# An antibody Fv against beetle ATG10: design review

The starting design was an antibody Fv of 223 residues, set against the ubiquitin-like-conjugating enzyme ATG10 from Tenebrionidae.

Target sequence: MNRKRDITLQIVHEPEGTDPFVTSGYAHRETMSASGDDGGGLSYEKFLECIKQIVQISNDIHDGWQLHSKEGVDTGGYITKKASQELEKSSEGAKLIALFEYHIAYNINYGVPVLCFLAWKQDGSSLQIEEYCEYNKKFSDYDILSTLTQLDHPVLCRPFLTLHPCRTRDVLDTFQNKSKNPVISWLSVISPFLDLRLEEEYIKAC

Starting design: VH: QVQLQQSGAELVRPGTSVKISCKASGYTFTTYGAGWVKQRPGHGLEWIGDIRLSSGYTNYNEKFKGKATLTADTSSSTAYMQLSSLTSEDSAVYFCATYDGQDTYWGQGTTLTVSS VL: DIQMTQSSSSFSVSLGDRTTITCKASEDIKLRLAWFQQKPGNAPRLLISGALILATGVPSRFSGSGSGKDYTLSITSLQTEDVATYYCQQYDKLPYTFGGGTKLEIK

Numbering runs sequentially along each chain, not by an antibody scheme. Binder residues are marked heavy or light; all others belong to the target. Every structure and binding outcome here was computed, and none was measured.

The heavy chain sat against a target helix, with heavy Thr31 hydrogen-bonded to Asn59, heavy Tyr32 resting on the same residue, and heavy Arg52 bonded to the backbone of Asp60. The light chain covered the strand from Lys82 to Glu86 and neighbouring Ile97, Leu99 and Gln122. It did so through light Leu31, Leu52 and Ile53, along with a hydrogen bond from the backbone of light Gly50 to Ser84.

## 1. Heavy Y32S + light I53E

The heavy Y32S + light I53E variant was predicted to bind far more weakly than the starting design, and was dropped. Heavy Tyr32 in CDR-H1 had leaned on Asn59, and light Ile53 in CDR-L2 on Lys82, Ala83 and Leu99. The variant could not be placed reliably. Losing an aromatic ring or putting a charge on a largely nonpolar patch could each be responsible.

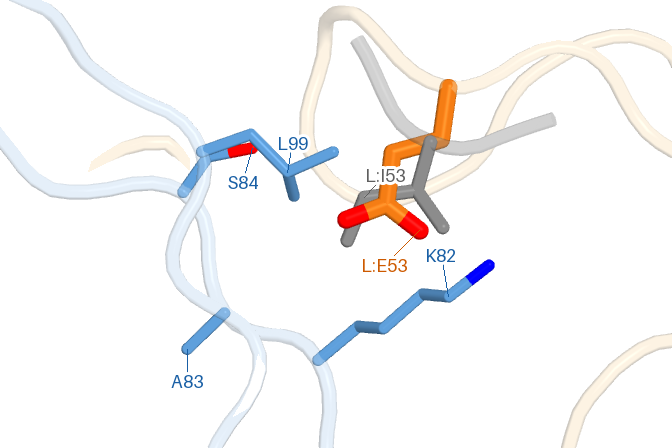
Light I53E beside Lys82, Ala83, Ser84 and Leu99, with the old side chain gray, the new one orange and target residues blue. Each close-up shows one of several predicted models, with close polar atoms joined by dashes; a bond that most other predictions lack is treated as absent in the text.

## 2. Heavy D100I

With the starting design as the baseline, heavy D100I raised predicted affinity sharply and became the running best. In CDR-H3, the aspartate had only grazed Gln66, and the isoleucine merely brushed Asn59 and Gln66. The Fv resettled: heavy Gln102 came against Lys82 and hydrogen-bonded to its backbone, while heavy Thr31 lost its bond to Asn59. The benefit may have come from removing a charge that was costly to shield from water.

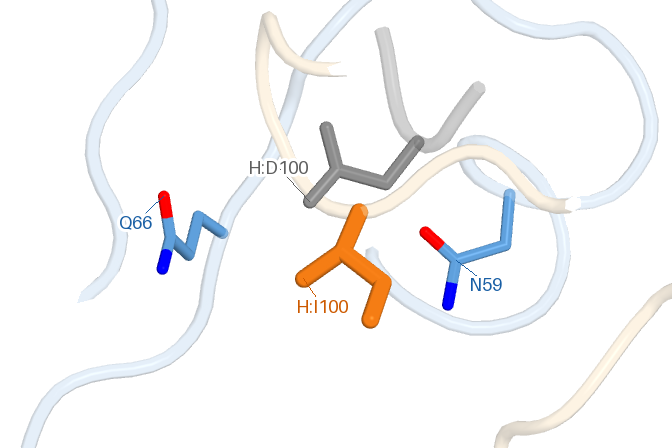
Heavy D100I with Asn59 and Gln66.

## 3. Heavy G101V

Where heavy G101V was made, modelled affinity fell steeply, so the glycine stayed. This CDR-H3 residue had lain lightly against Asn59, Gly64, Trp65 and Gln66. Valine pressed on Gln66 alone, and the binder moved. The loop probably needed glycine's small size or backbone freedom to lie close to the target.

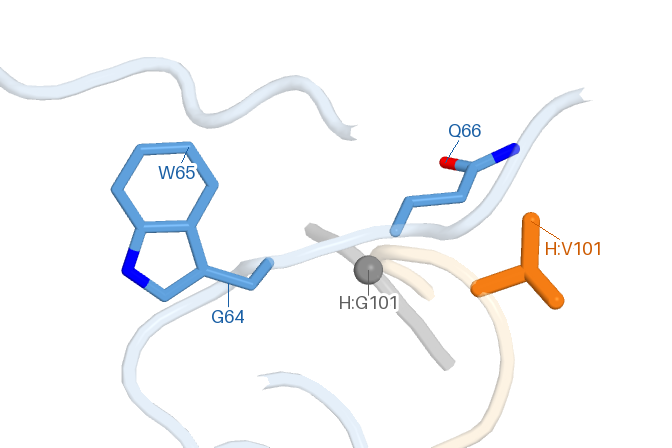
Heavy G101V with Gly64, Trp65 and Gln66.

## 4. Heavy D50Q

When heavy D50Q was introduced, predicted binding was essentially unchanged, and the mutation was not kept. The CDR-H2 aspartate had hydrogen-bonded to His62. In an altered pose, the longer, neutral glutamine lay against Asp60 and bonded to its backbone, and heavy Tyr32 gained a bond to the Leu67 backbone. One polar arrangement apparently substituted for another.

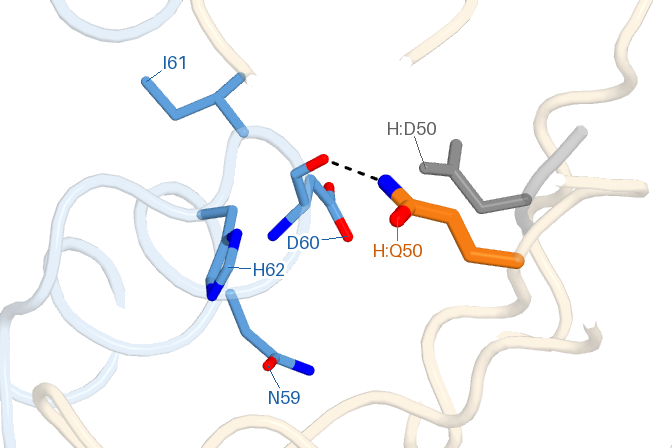
Heavy D50Q with Asn59, Asp60, Ile61 and His62.

## 5. Heavy G101V + light I53V

Computed binding of the heavy G101V + light I53V variant was far weaker than that of the running best, and it was discarded. No dependable pose emerged to compare with the glycine's fit near Gln66 or the isoleucine's against Lys82, Ala83 and Leu99. Heavy G101V had been very damaging alone, so the cost of shortening light Ile53 remained unknown.

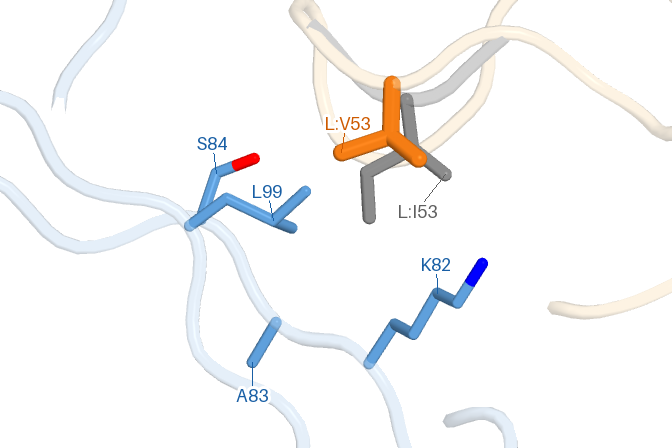
Light I53V, with the variant laid onto the earlier pose, beside Lys82, Ala83, Ser84 and Leu99.

## 6. Heavy G101Q

Against the running best, heavy G101Q lowered predicted affinity and was set aside. Like valine, glutamine traded the glycine's light, spread-out contact for packing against Gln66. The binder shifted, and heavy Gln102 no longer rested on Lys82. The penalty was smaller than valine's, perhaps because a flexible side chain can bend away from a tight spot.

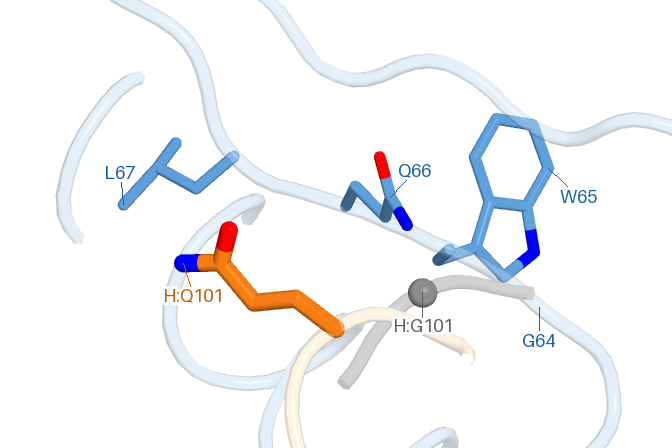
Heavy G101Q with Gly64, Trp65, Gln66 and Leu67.

## 7. Heavy I100T + light I53L

With heavy I100T + light I53L, expected affinity dropped a long way, and neither mutation was kept. Threonine still skimmed Asn59 but lost Gln66, while leucine held Lys82 and Ala83 but lost Leu99. As the Fv moved, heavy Ser54 met Gln56 and heavy Gln102 gave up its bond to Lys82. Added polarity in CDR-H3 or altered branching in CDR-L2 might explain the loss; the round did not separate them.

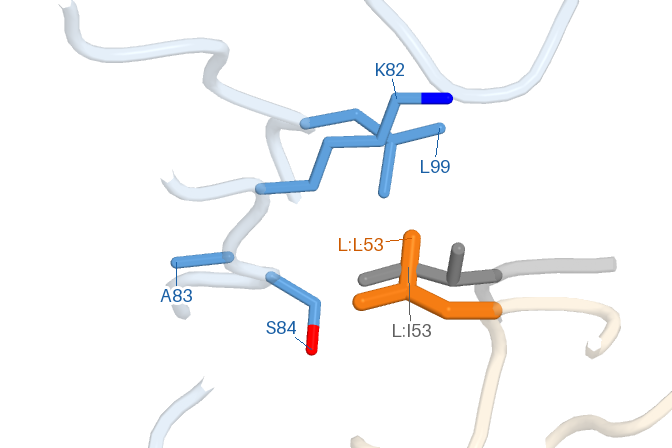
Light I53L with Lys82, Ala83, Ser84 and Leu99.

## 8. Heavy R52Y

Introducing heavy R52Y weakened modelled binding, so the arginine stayed. Both side chains lay against Asp60 from CDR-H2, though the pose changed. Contact alone therefore did not explain the result. A likely cause was the loss of a positive charge beside the acidic Asp60.

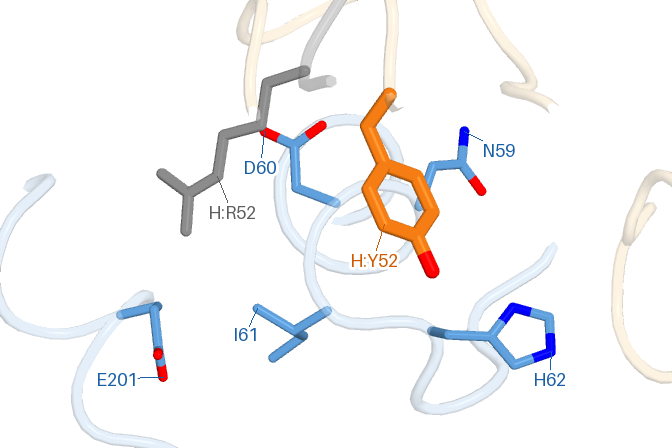
Heavy R52Y with Asn59, Asp60, Ile61, His62 and Glu201.

## 9. Heavy Q102S

The heavy Q102S variant was predicted to bind on par with the running best, which stood. The glutamine had lain along Lys82 and bonded to its backbone, whereas the shorter serine only brushed Gly64 and Lys82. A shift brought heavy Thr31 against Val55, possibly compensating. The Lys82 bond thus seemed dispensable, and unlikely to be the whole explanation for round 2.

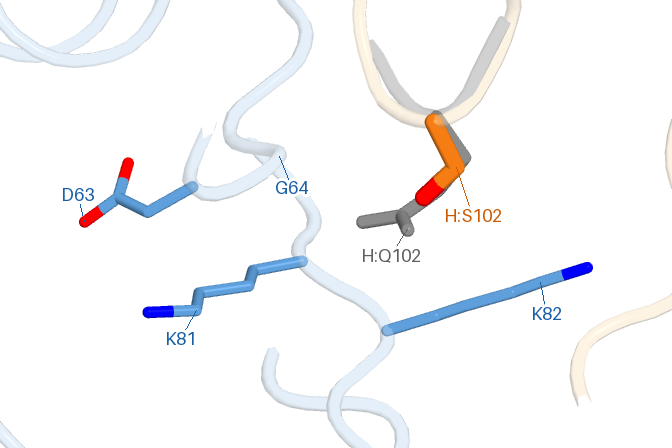
Heavy Q102S with Asp63, Gly64, Lys81 and Lys82.

## 10. Heavy G101F

Relative to the running best, heavy G101F greatly lowered computed affinity and was rejected. In a changed pose, the ring met Ile11, Val12 and Gln66, and the glycine's contacts with Asn59, Gly64 and Trp65 were gone. The new hydrophobic contact apparently could not repay the loss of the close fit.

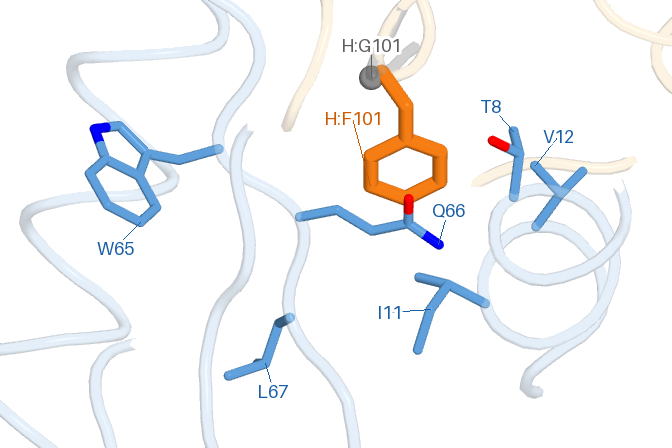
Heavy G101F, with the old binder laid onto the new pose, beside Thr8, Ile11, Val12, Trp65, Gln66 and Leu67.

## 11. Light L31I

Where light L31I was made, predicted affinity slipped, and the leucine was retained. From CDR-L1 it had covered Ser84, Gln85 and Glu86, but isoleucine found no consistent contact. The binder moved, and light Gly50 lost its backbone bond to Ser84. Since the two side chains are isomers, shape was the probable cause: isoleucine branches closer to the backbone.

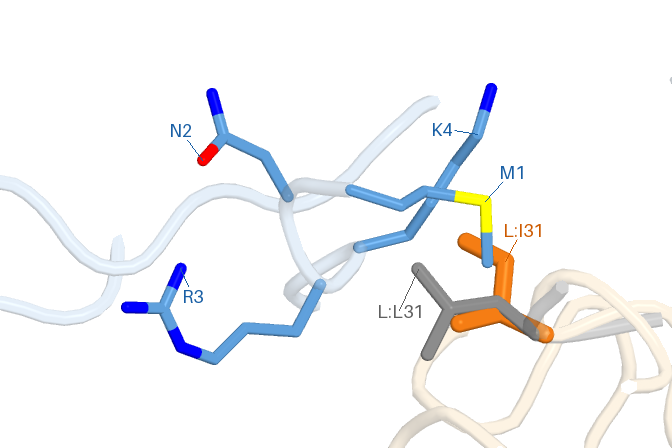
Light L31I, with the old binder laid onto the new pose, shown with Met1, Asn2, Arg3 and Lys4.

## 12. Heavy G101T + light Y91A

When heavy G101T + light Y91A was introduced, modelled binding was severely weakened, and the pair was dropped. Threonine pressed on Gln66 in place of the glycine's wider contact. In CDR-L3, alanine lost the tyrosine's faint touch on His62, and heavy Gln102 lost its bond to Lys82. Earlier rounds cast suspicion on replacing the glycine, though this pair could not settle the cause.

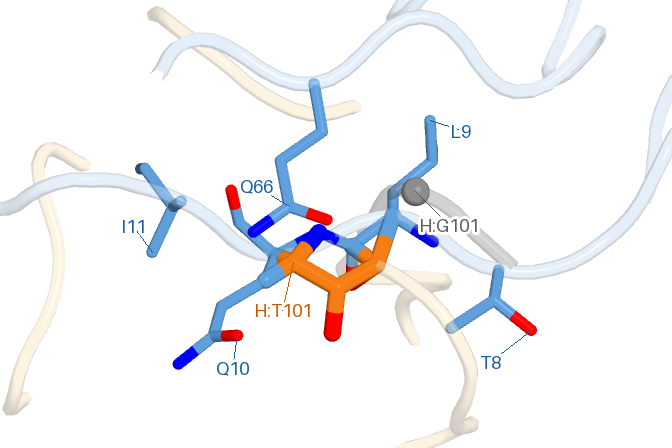
Heavy G101T, with the old binder laid onto the new pose, beside Thr8, Leu9, Gln10, Ile11 and Gln66.

## 13. Heavy G101T

Assessed alone, heavy G101T gave far weaker predicted binding than the running best and was not kept. The pose changed, leaving threonine with only a glancing contact on Gln66 and none with Asn59, Gly64 or Trp65. This mutation was enough to account for a loss like that in round 12, leaving the effect of light Y91A unresolved.

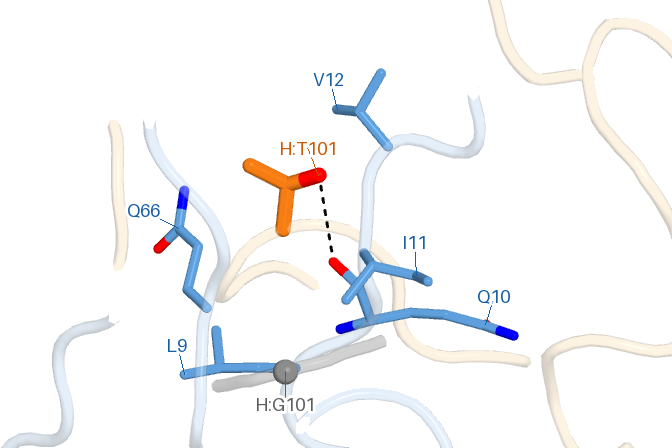
Heavy G101T, with the old binder laid onto the new pose, beside Leu9, Gln10, Ile11, Val12 and Gln66.

## 14. Light Y91H

With the running best as the baseline, light Y91H raised predicted affinity and was carried forward. Tyrosine had scarcely reached His62, whereas histidine settled against it, suggesting that the smaller ring fitted better. The accompanying shift let heavy Tyr32 bond to the Leu67 backbone and light Arg32 lie against Arg197. It also put light Lys30 near Arg197, a potentially repulsive pairing.

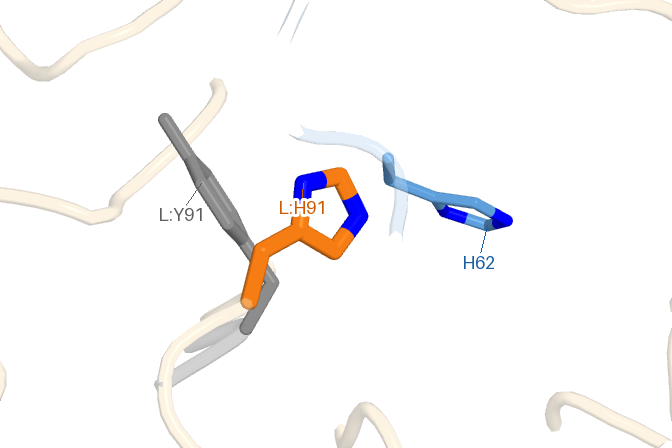
Light Y91H with His62.

## 15. Light L52Y + light Y96L

With light L52Y + light Y96L, computed affinity climbed, and both mutations were kept. In CDR-L2, the larger tyrosine held Ser84 and exchanged Leu99 for Ile97 and Gln122. In CDR-L3, leucine stayed against His62 but could not make the old tyrosine's hydrogen bond to the Ile61 backbone.

The backbones of heavy Gly33 and Tyr99 now bonded to Asn59, replacing a backbone bond from heavy Thr31. Light Lys30 moved away from Arg197, and light Arg32 stopped resting on it. Better seating on the helix or relief of repulsion may have helped, but neither mutation could be credited alone.

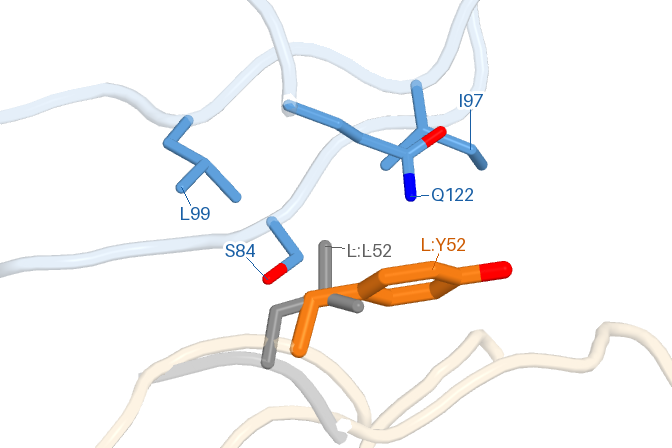
Light L52Y with Ser84, Ile97, Leu99 and Gln122.

## The final design and what the target asks for

The best design overall carried heavy D100I + light L52Y + light Y91H + light Y96L. It was predicted to bind far more strongly than the start, with a confidently modelled interface.

Final design: VH: QVQLQQSGAELVRPGTSVKISCKASGYTFTTYGAGWVKQRPGHGLEWIGDIRLSSGYTNYNEKFKGKATLTADTSSSTAYMQLSSLTSEDSAVYFCATYIGQDTYWGQGTTLTVSS VL: DIQMTQSSSSFSVSLGDRTTITCKASEDIKLRLAWFQQKPGNAPRLLISGAYILATGVPSRFSGSGSGKDYTLSITSLQTEDVATYYCQQHDKLPLTFGGGTKLEIK

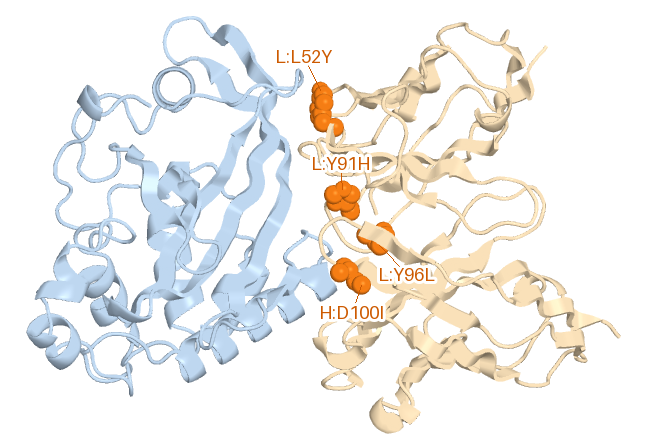
The final complex, with the target pale blue, the binder pale orange and side chains that differ from the start as orange spheres.

Along the target helix, the predictions favored polar partners. Asn59 bonded to the backbones of heavy Gly33 and Tyr99, while heavy Tyr32 covered Val55 and Asn59 and bonded to the Leu67 backbone. Heavy Ser54 bonded to Gln56, and heavy Arg52, preferred over tyrosine, formed a salt bridge with Asp60.

Near Gln66, they favored nonpolar isoleucine over aspartate at heavy 100, and glycine at heavy 101. His62 was held by heavy Asp50, heavy Tyr99 and light Leu96. Histidine was preferred to tyrosine at light 91, although it was not among the final model's main contacts. Heavy 50 and 102 each tolerated another polar residue.

On the strands, the predictions favored leucine at light 31 against Ser84 and Gln85, supported by the bond from light Gly50 to Ser84. Light Tyr52 and Ile53 completed this surface, though neither position was varied alone. Light Arg32 formed a salt bridge with Glu199 but remained near the like-charged Arg197.

The predictions argued most consistently against a side chain at heavy 101, where every replacement tried did worse. They also disfavored losing the positive charge beside Asp60 and swapping light Leu31 for isoleucine, and they suggested caution at light Ile53, where every variant carrying a change fared much worse.